# Mutational analysis of a nanobody designed against a DUF5675 domain

The target is a DUF5675 domain-containing protein from Orenia.

Target sequence: MNEIRVIRKEESEESILGEIYVDGEKVGYTLERTWKNNLPNESCIPPGEYKAFIKKKETSRWSYDVIQLEDVFKRTAIQIHVGNYPDDTQGCILVGKGKGKDAVWSSRDAFEELMSKIDSEELKVIVEYDNKKKRG

Starting nanobody, numbered sequentially like the target: QVKLEESGGGLVQAGRSLRLSCAASEHFSTFSMIGWFRQAPGKERESVAVIRISRDKTSYADSVKGRFTISRDNAKKTLYLQMNSLKPEDTAVYYCAAEDKDEDGRASWGQGTQVTVSS

Here is the predicted structure of the unmutated complex.
């Protein structure tokens, strides 16, 4: 089983920037929308552990295979896919090799690297906030 | 593959200005974004200033906002970074990067140009 871990690091009014790991190895950065009470099409998803699978391009709106999360509370079609900005997603997780102000960069390069590290039919995606360190 | 070539780096005293240029081998209309990035020794590469071509939007890192200005000349296929009020913490290798707007989402990077700001 491959484990994808998304660690949410920085939040602005527009987005959440984070880091993404596969089996403990950092692949790059993530970009999500901010939390809007899990509202479909507007909010990032709740933190948690999700089973996931590779959704083949032949059954998808995408021209490439994507990672789809299963059983996301009150959400459907939550995926990890290519995109650089918050308006490229309606609650899915975007990946990049670099980050900037409310953006990730080189999203397809990052996504291809991510996919290259998946070699199991069993896949899970863990979404969490950075360690709850004391302020200061 | 788009080719990007930076120029204009060098050694400069704090408080002074420097202008970087990046010549692209393709017209900017083929890009979804083009921008300036930098990497200081022992640090991760960070975005400095980026133009989202399709949205005609410009963004700056907080650390350079108000001091740096990104601009472009479409006819010359050249991107610029005007760096005013330079500080020693601006010392880094500066890279030009662009992403193709067609589905690739792939970045092309220049070789980088060194900017060193002495106190």
């Amino acid at each position: 089983m491959n484990e994808i871990r998304v660690i949410r690091k920085e939040e602005s009014e527009e987005s959440i920037l984070g880091e993404i790991y596969v089996d403990g190895e950092k692949v790059g950065y993530t970009l999500e929308r901010t939390w809007k009470n899990n509202l479909p099409n507007e909010s990032c998803i709740p933190p948690g552990e999700y089973k996931a699978f590779i959704k083949k391009k032949e059954t998808s709106r995408w021209s490439y295979d994507v990672i789809q999360l299963e059983d996301v509370f009150k959400r459907t079609a939550i995926q990890i896919h290519v995109g650089n900005y918050p308006d490229d997603t309606q609650g899915c997780i975007l990946v990049g090799k670099g980050k900037g102000k409310d953006a990730v960069w080189s999203s397809r390069d990052a996504f291809e690297e991510l996919m290259s590290k998946i070699d199991s039919e069993e896949l899970k995606v863990i979404v969490e906030y950075d360690n709850k360190k004391k302020r200061g | 593959q788009v080719k990007l070539e930076e120029s204009g780096g060098g050694l400069v005293q704090a408080g002074r200005s420097l202008r970087l240029s990046c010549a692209a081998s393709e017209h900017f209309s083929t890009f979804s974004m083009i921008g300036w990035f930098r990497q200081a020794p022992g640090k991760e590469r960070e975005s400095v200033a980026v133009i989202r071509i399709s949205r005609d939007k410009t963004s700056y890192a907080d650390s350079v906002k108000g001091r740096f200005t990104i601009s472009r000349d479409n006819a010359k296929k050249t991107l610029y970074l005007q760096m005013n009020s330079l500080k020693p913490e601006d010392t880094a290798v500066y890279y030009c990067a662009a992403e193709d707007k067609d589905e690739d989402g792939r970045a092309s990077w220049g070789q980088g140009t060194q900017v060193t700001v002495s106190s």

All structures and binding effects described here are computed, not measured.

## 1. Met33Phe + Ala107Arg

Binder Met33, in CDR1, rests against target Trp105, and Ala107, in CDR3, against target Ser106. The variant underperforms the starting design in silico, so the start remains the reference. No reliable binding pose emerges. Both replacements are bulkier and may crowd the interface, but their effects cannot be separated.

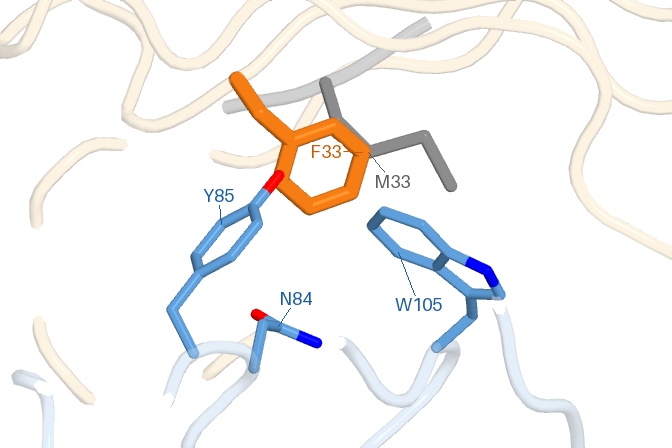
Met33Phe near target Asn84, Tyr85 and Trp105, with the old side chain in gray, the new one in orange and target residues in blue. Throughout, dashed lines are the polar contacts of just the one model drawn; the text counts only contacts that most of the models share.

## 2. Glu103Ala + Arg106Trp

In CDR3, the backbone of Glu103 hydrogen-bonds to target Arg108. Binder Arg106 lies along that same arginine and forms salt bridges with target Asp109 and Glu112. This pair scores below the reference and leaves the pose uncertain. Tryptophan cannot supply those salt bridges, a plausible cause, although Glu103Ala may contribute.

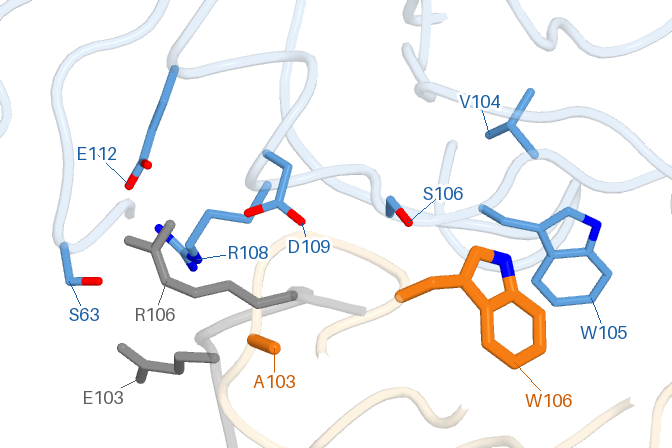
Arg106Trp + Glu103Ala, overlaid on the earlier pose, near target Arg108, Asp109 and Glu112.

## 3. Ala107Asn

Binder Ala107, which contacts target Ser106, now changes alone. The variant underperforms in silico, again without a dependable pose. Both larger, polar residues tried here accompany an uncertain pose, suggesting that the site suits a small side chain.

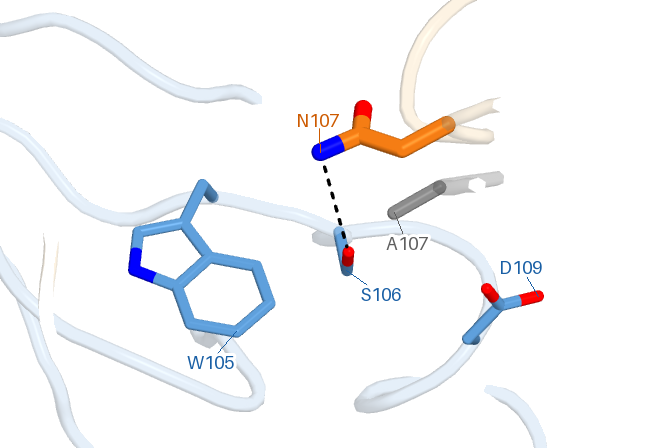
Ala107Asn beside target Trp105, Ser106 and Asp109.

## 4. Arg55Lys + Gly105Glu

Arg55, in CDR2, forms a salt bridge with target Asp87, while the backbone of Gly105, in CDR3, hydrogen-bonds to that of target Ser107 and Arg108. The variant scores far above the reference and replaces it.

Glu105 keeps the backbone bonds, adds a salt bridge to Arg108 and lies against target Val82 and Asn84. Lys55 only grazes Asp87. Elsewhere, binder Met33 reaches target Asn84 and Tyr85, and binder Ser59 meets target Lys101. Filling the space beside glycine is the likelier source of the gain, though neither mutation is isolated.

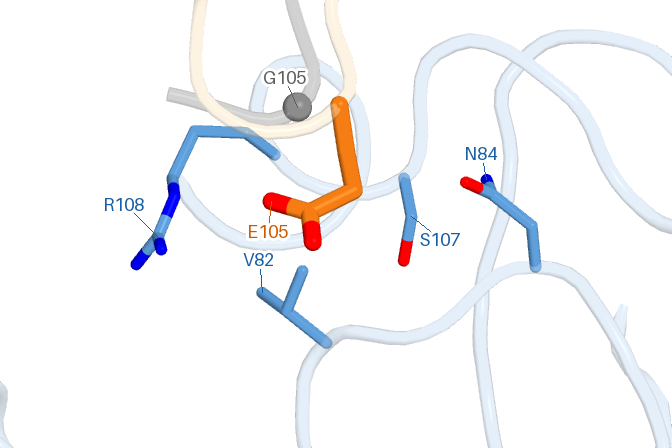
Gly105Glu with target Val82, Asn84, Ser107 and Arg108.

## 5. Met33Gln + Glu105Phe

Binder Met33 now touches target Asn84, Tyr85 and Trp105, and Glu105 lies against Val82 and Asn84 while pairing with Arg108. In silico, the variant outperforms the reference, and both mutations are carried forward.

Gln33 hydrogen-bonds to Tyr85 and stays against Trp105. Phe105 gives up the salt bridge but retains the backbone bonds and covers target Val82, Gly83 and Asn84. The broader ring contact and the new hydrogen bond may together outweigh the lost charge pair.

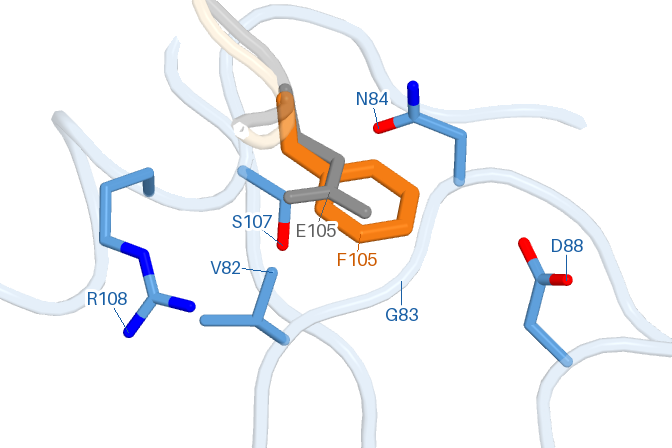
Glu105Phe with target Val82, Gly83, Asn84 and Arg108.

## 6. Ser32Asn

Ser32, in CDR1, has no persistent contact with the target. The variant scores above the reference and takes its place. Asn32 only brushes target Asn84, but neighboring Gln33 gains contact with Asn84 and a hydrogen bond to the backbone of target Val104. Framework Glu44 loses a salt bridge to target Lys26. The benefit may be indirect, arising from better placement of Gln33.

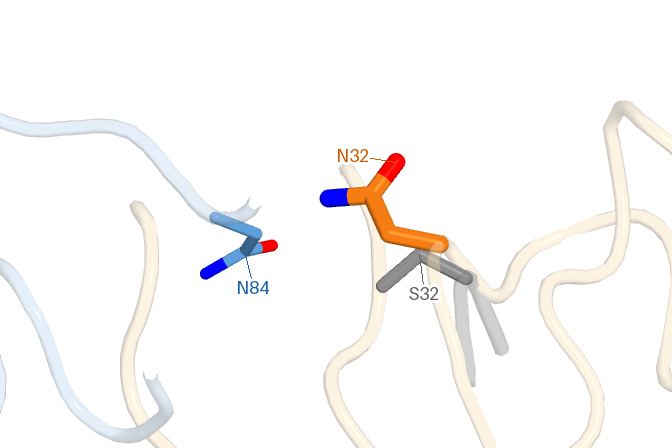
Ser32Asn beside target Asn84.

## 7. Arg52Gln + Ala97Ile

Arg52, in CDR2, leans on target Tyr85 and pairs with Asp87, while Ala97, in CDR3, contacts target Trp105. The result is a score far below the reference, which is retained. Gln52 still meets Tyr85 and Ile97 still meets Trp105, but the salt bridge disappears. Losing that charge probably matters, and the larger isoleucine could add strain.

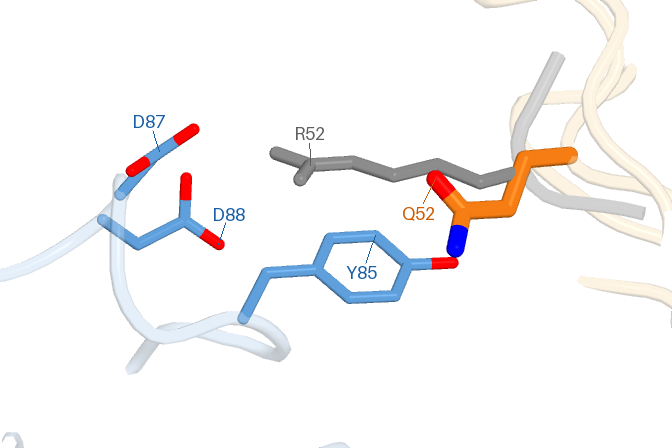
Arg52Gln near target Tyr85, Asp87 and Asp88.

## 8. Lys57Ser + Phe105Gly

Lys57, in CDR2, makes no lasting target contact, whereas binder Phe105 covers target Val82, Gly83 and Asn84. This combination underperforms by a wide margin in silico. Ser57 is also out of contact, and Gly105 keeps only the backbone bonds. Binder Gln33 loses contact with Asn84, and Asp104 no longer rests against target Arg108. Removal of the ring is the more evident explanation.

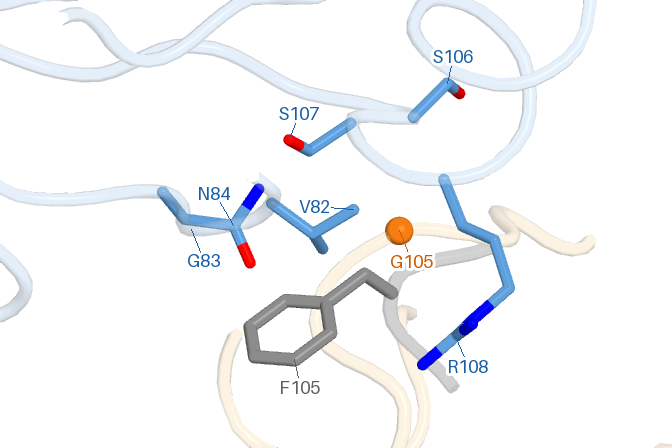
Phe105Gly with target Val82, Gly83, Asn84, Ser107 and Arg108.

## 9. Ala98Leu

Ala98, in CDR3, makes marginal contact with target Trp105. With leucine, the design scores far below the reference. Leu98 is equally peripheral, and binder Asn32 even gains a hydrogen bond to target Asn84, so the contacts do not explain the drop. The added bulk might disturb the nanobody's own structure.

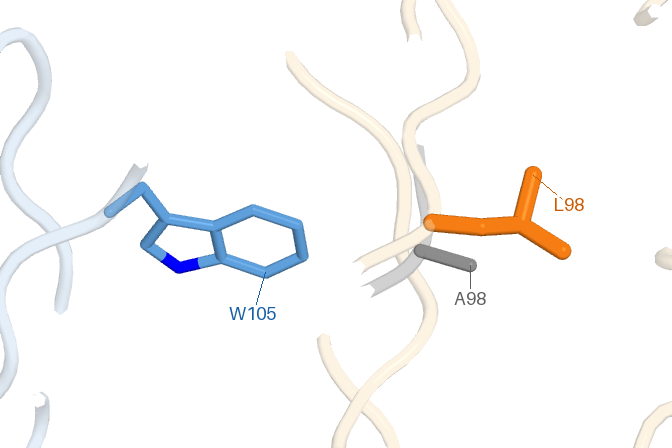
Ala98Leu beside target Trp105.

## 10. Glu99Asp + Phe105Gly

Glu99, in CDR3, touches target Trp105 and hydrogen-bonds to Asn84 and the Ser106 backbone. Binder Phe105 covers the target's Val82 to Asn84 stretch. The variant underperforms the reference in silico.

Asp99 preserves the glutamate's interactions, while Gly105 forfeits the ring contacts. Binder Asn32 and Ala107 gain hydrogen bonds to the target, and Glu44 loses its bond to target Tyr29. The missing ring is again the likely cost, although the decline is smaller than in variant 8.

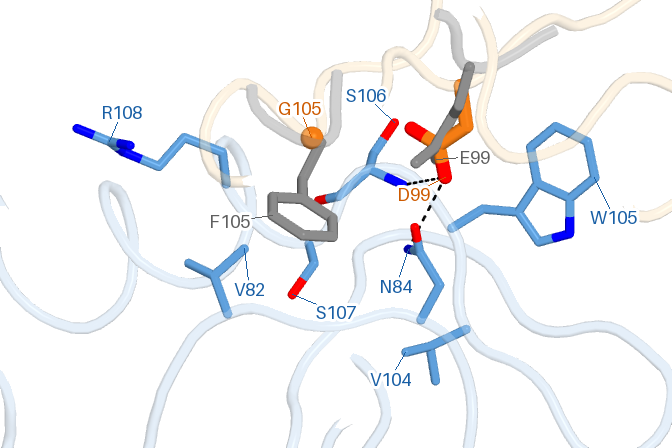
Phe105Gly + Glu99Asp near target Val82, Asn84, Trp105 and Ser106.

## 11. Arg106Lys

Binder Arg106 lies against target Arg108, despite their like charges, and bridges to Asp109 and Glu112. The lysine variant scores far below the reference. Lys106 keeps Arg108 and Asp109 but loses Glu112, and binder Gln33 lets go of target Asn84 and Val104. Positive charge alone appears insufficient: arginine's broad guanidinium group is probably better able to span the acidic pair.

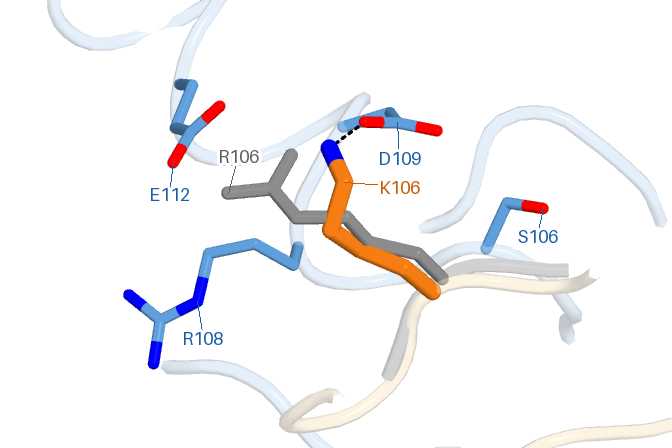
Arg106Lys with target Arg108, Asp109 and Glu112.

## 12. Ser59Gln + Asp104Glu

Ser59, in CDR2, touches target Lys101, and Asp104, in CDR3, sits against target Arg108 in a salt bridge. In silico, the pair underperforms the reference substantially.

Gln59 hydrogen-bonds to the Lys101 backbone, while Glu104 holds Arg108 only through its own backbone. The binder framework gains contacts, but Arg52 loses its bridge to target Asp87, and Gln33 loses Asn84 and Val104. The longer side chains may displace these interactions.

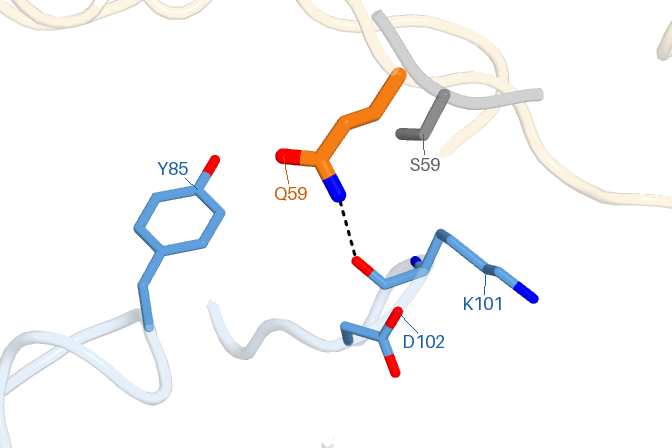
Ser59Gln near target Tyr85, Lys101 and Asp102.

## 13. Ile34Gly + Asp104Asn

Ile34, in CDR1, skims target Trp105, and binder Asp104 pairs with target Arg108. The variant falls far below the reference in score. Gly34 remains marginal to the interface, and neutral Asn104 makes only a backbone hydrogen bond to Arg108. Binder Gln33 again loses target Asn84 and Val104. The lost salt bridge may be responsible, as may a cavity left in the nanobody by removing isoleucine.

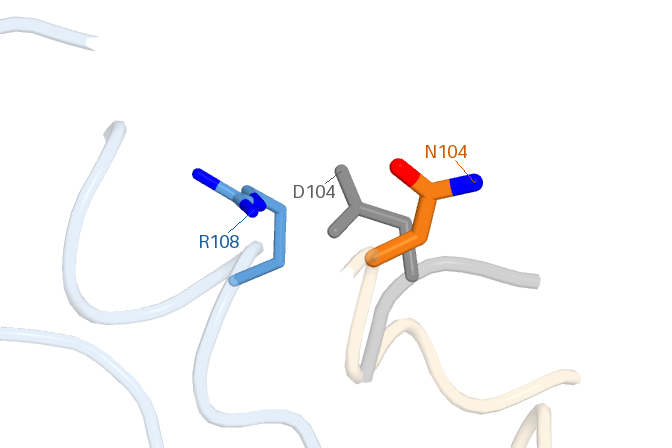
Asp104Asn beside target Arg108.

## 14. Phe105Ile

Binder Phe105 spans target Val82, Gly83 and Asn84, with backbone bonds to Ser107 and Arg108. Changed alone to isoleucine, it yields a variant that underperforms markedly in silico. Ile105 retains only the Val82 contact and the Arg108 backbone bond. This isolates the position's importance and suggests that hydrophobicity is not enough: a flat ring seems to fit this surface better than a branched chain.

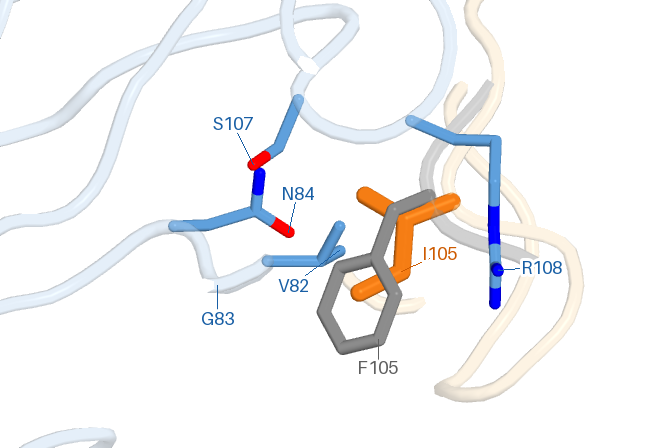
Phe105Ile with target Val82, Gly83, Asn84, Ser107 and Arg108.

## 15. Glu99Gly + Phe105Ile

Binder Glu99 links target Asn84, Trp105 and Ser106, while Phe105 covers the adjoining patch at Val82. Together the mutations score far below the reference. Gly99 loses the hydrogen bonds and scarcely reaches Trp105. Ile105 touches Val82 and Asn84 but lacks the backbone bonds. Since Phe105Ile is already costly alone, the share due to Glu99Gly is unclear.

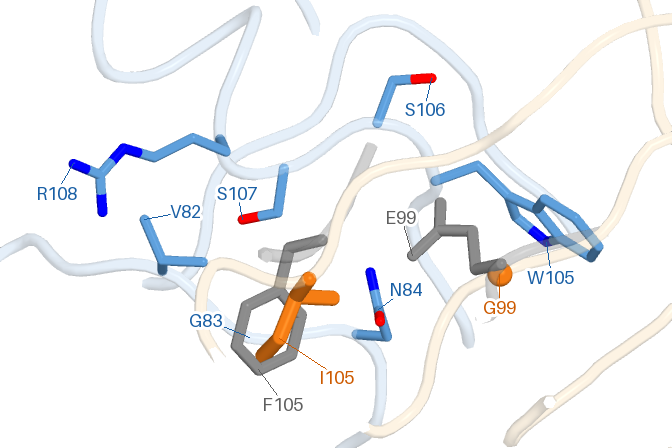
Phe105Ile + Glu99Gly near target Val82, Asn84, Trp105 and Ser106.

## 16. Gly35Tyr + Arg52His

Gly35, in CDR1, lies at the fringe of target Trp105, and binder Arg52 engages target Tyr85 and Asp87. The variant heavily underperforms in silico.

The pose shifts, with Tyr35 against target Trp105 and Ser106, and His52 hydrogen-bonded to Tyr85 and touching Trp105. The Asp87 salt bridge is gone, and framework Phe37 and Glu44 lose target Trp105 and Tyr29, respectively. Tyrosine may occupy space that the target's tryptophan needs, compounding the loss of charge.

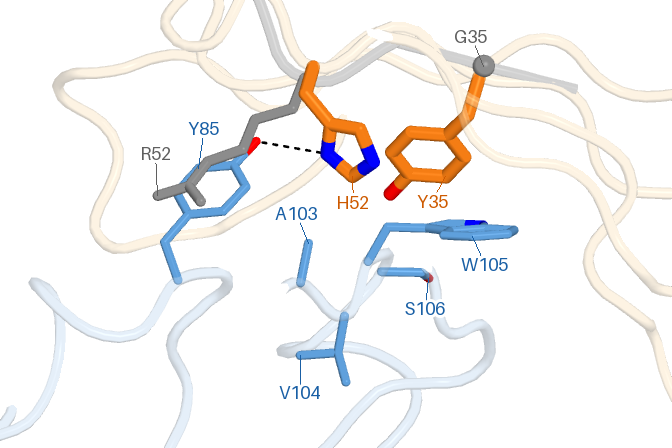
Arg52His + Gly35Tyr near target Tyr85, Trp105 and Ser106, with the old binder overlaid on the new pose.

## 17. Ser59Val + Phe105Glu

Binder Ser59 contacts target Lys101, and Phe105 lies over target Val82, Gly83 and Asn84. This variant scores well below the reference, a large drop. Val59 keeps the Lys101 contact. Glu105 restores the salt bridge to Arg108 but covers only Val82 of that patch, and binder Gln33 loses Asn84 and Val104. Consistent with variant 5, the ring appears more valuable than the charge, though Ser59Val may also contribute.

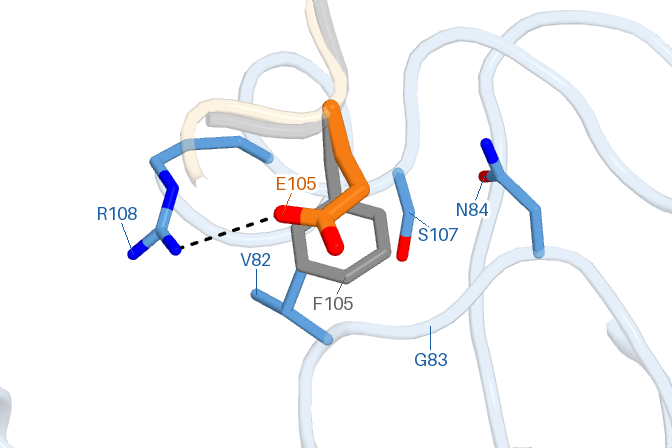
Phe105Glu with target Val82, Gly83, Asn84 and Arg108.

## 18. Ser59Tyr + Ala97Arg

Binder Ser59 and Ala97 touch target Lys101 and Trp105, respectively. The variant underperforms severely in silico, and its placement on the target cannot be predicted reliably. Either large side chain could obstruct binding, and arginine may also bury an unpaired charge beside the tryptophan.

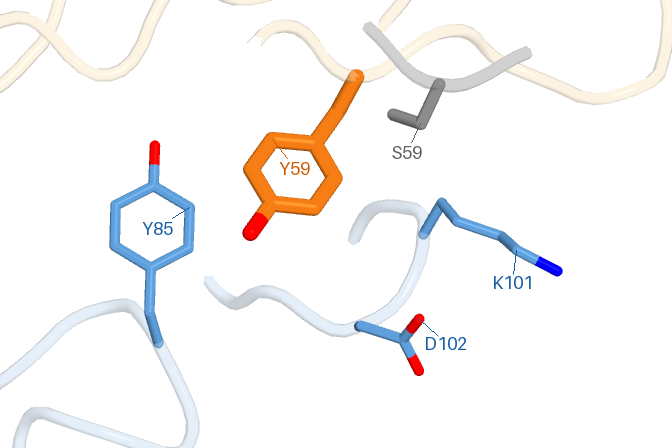
Ser59Tyr near target Tyr85, Lys101 and Asp102.

## Final design and target preferences

The best design is variant 6, which carries Ser32Asn + Met33Gln + Arg55Lys + Gly105Phe. It scores far above the start and has a confidently predicted interface.

Final sequence: QVKLEESGGGLVQAGRSLRLSCAASEHFSTFNQIGWFRQAPGKERESVAVIRISKDKTSYADSVKGRFTISRDNAKKTLYLQMNSLKPEDTAVYYCAAEDKDEDFRASWGQGTQVTVSS

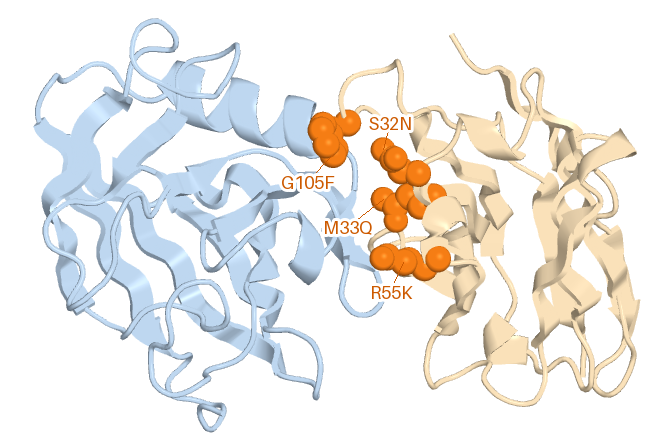
The final complex, with the target in pale blue, the binder in pale orange and side chains that differ from the start as orange spheres.

The predictions favor a binder that surrounds target Trp105 with Gln33, Phe37, Val50, Ala97 and Glu99. Gln33 and Glu99 also supply hydrogen bonds to the adjacent target loops and strand, and asparagine at binder position 32 appears to support Gln33. Binder position 105 does best with phenylalanine, its ring over target Val82, Gly83 and Asn84 and its backbone bonded to Ser107 and Arg108.

Complementary charges complete the modelled interface: binder Arg52 and Lys55 pair with target Asp87, Asp104 with Arg108, and Arg106 with Asp109 and Glu112. At the edge, binder Glu44 hydrogen-bonds to target Tyr29, and Ser59 touches Lys101.

The predictions disfavor replacing Phe105 with isoleucine, Arg106 with lysine, or the binder's alanines at 98 and 107 with larger residues. On less direct evidence, from paired mutations, they also argue against changing binder Arg52 or Asp104, removing the side chains of Ile34 or Glu99, and adding bulk at Gly35, Ser59 or Ala97.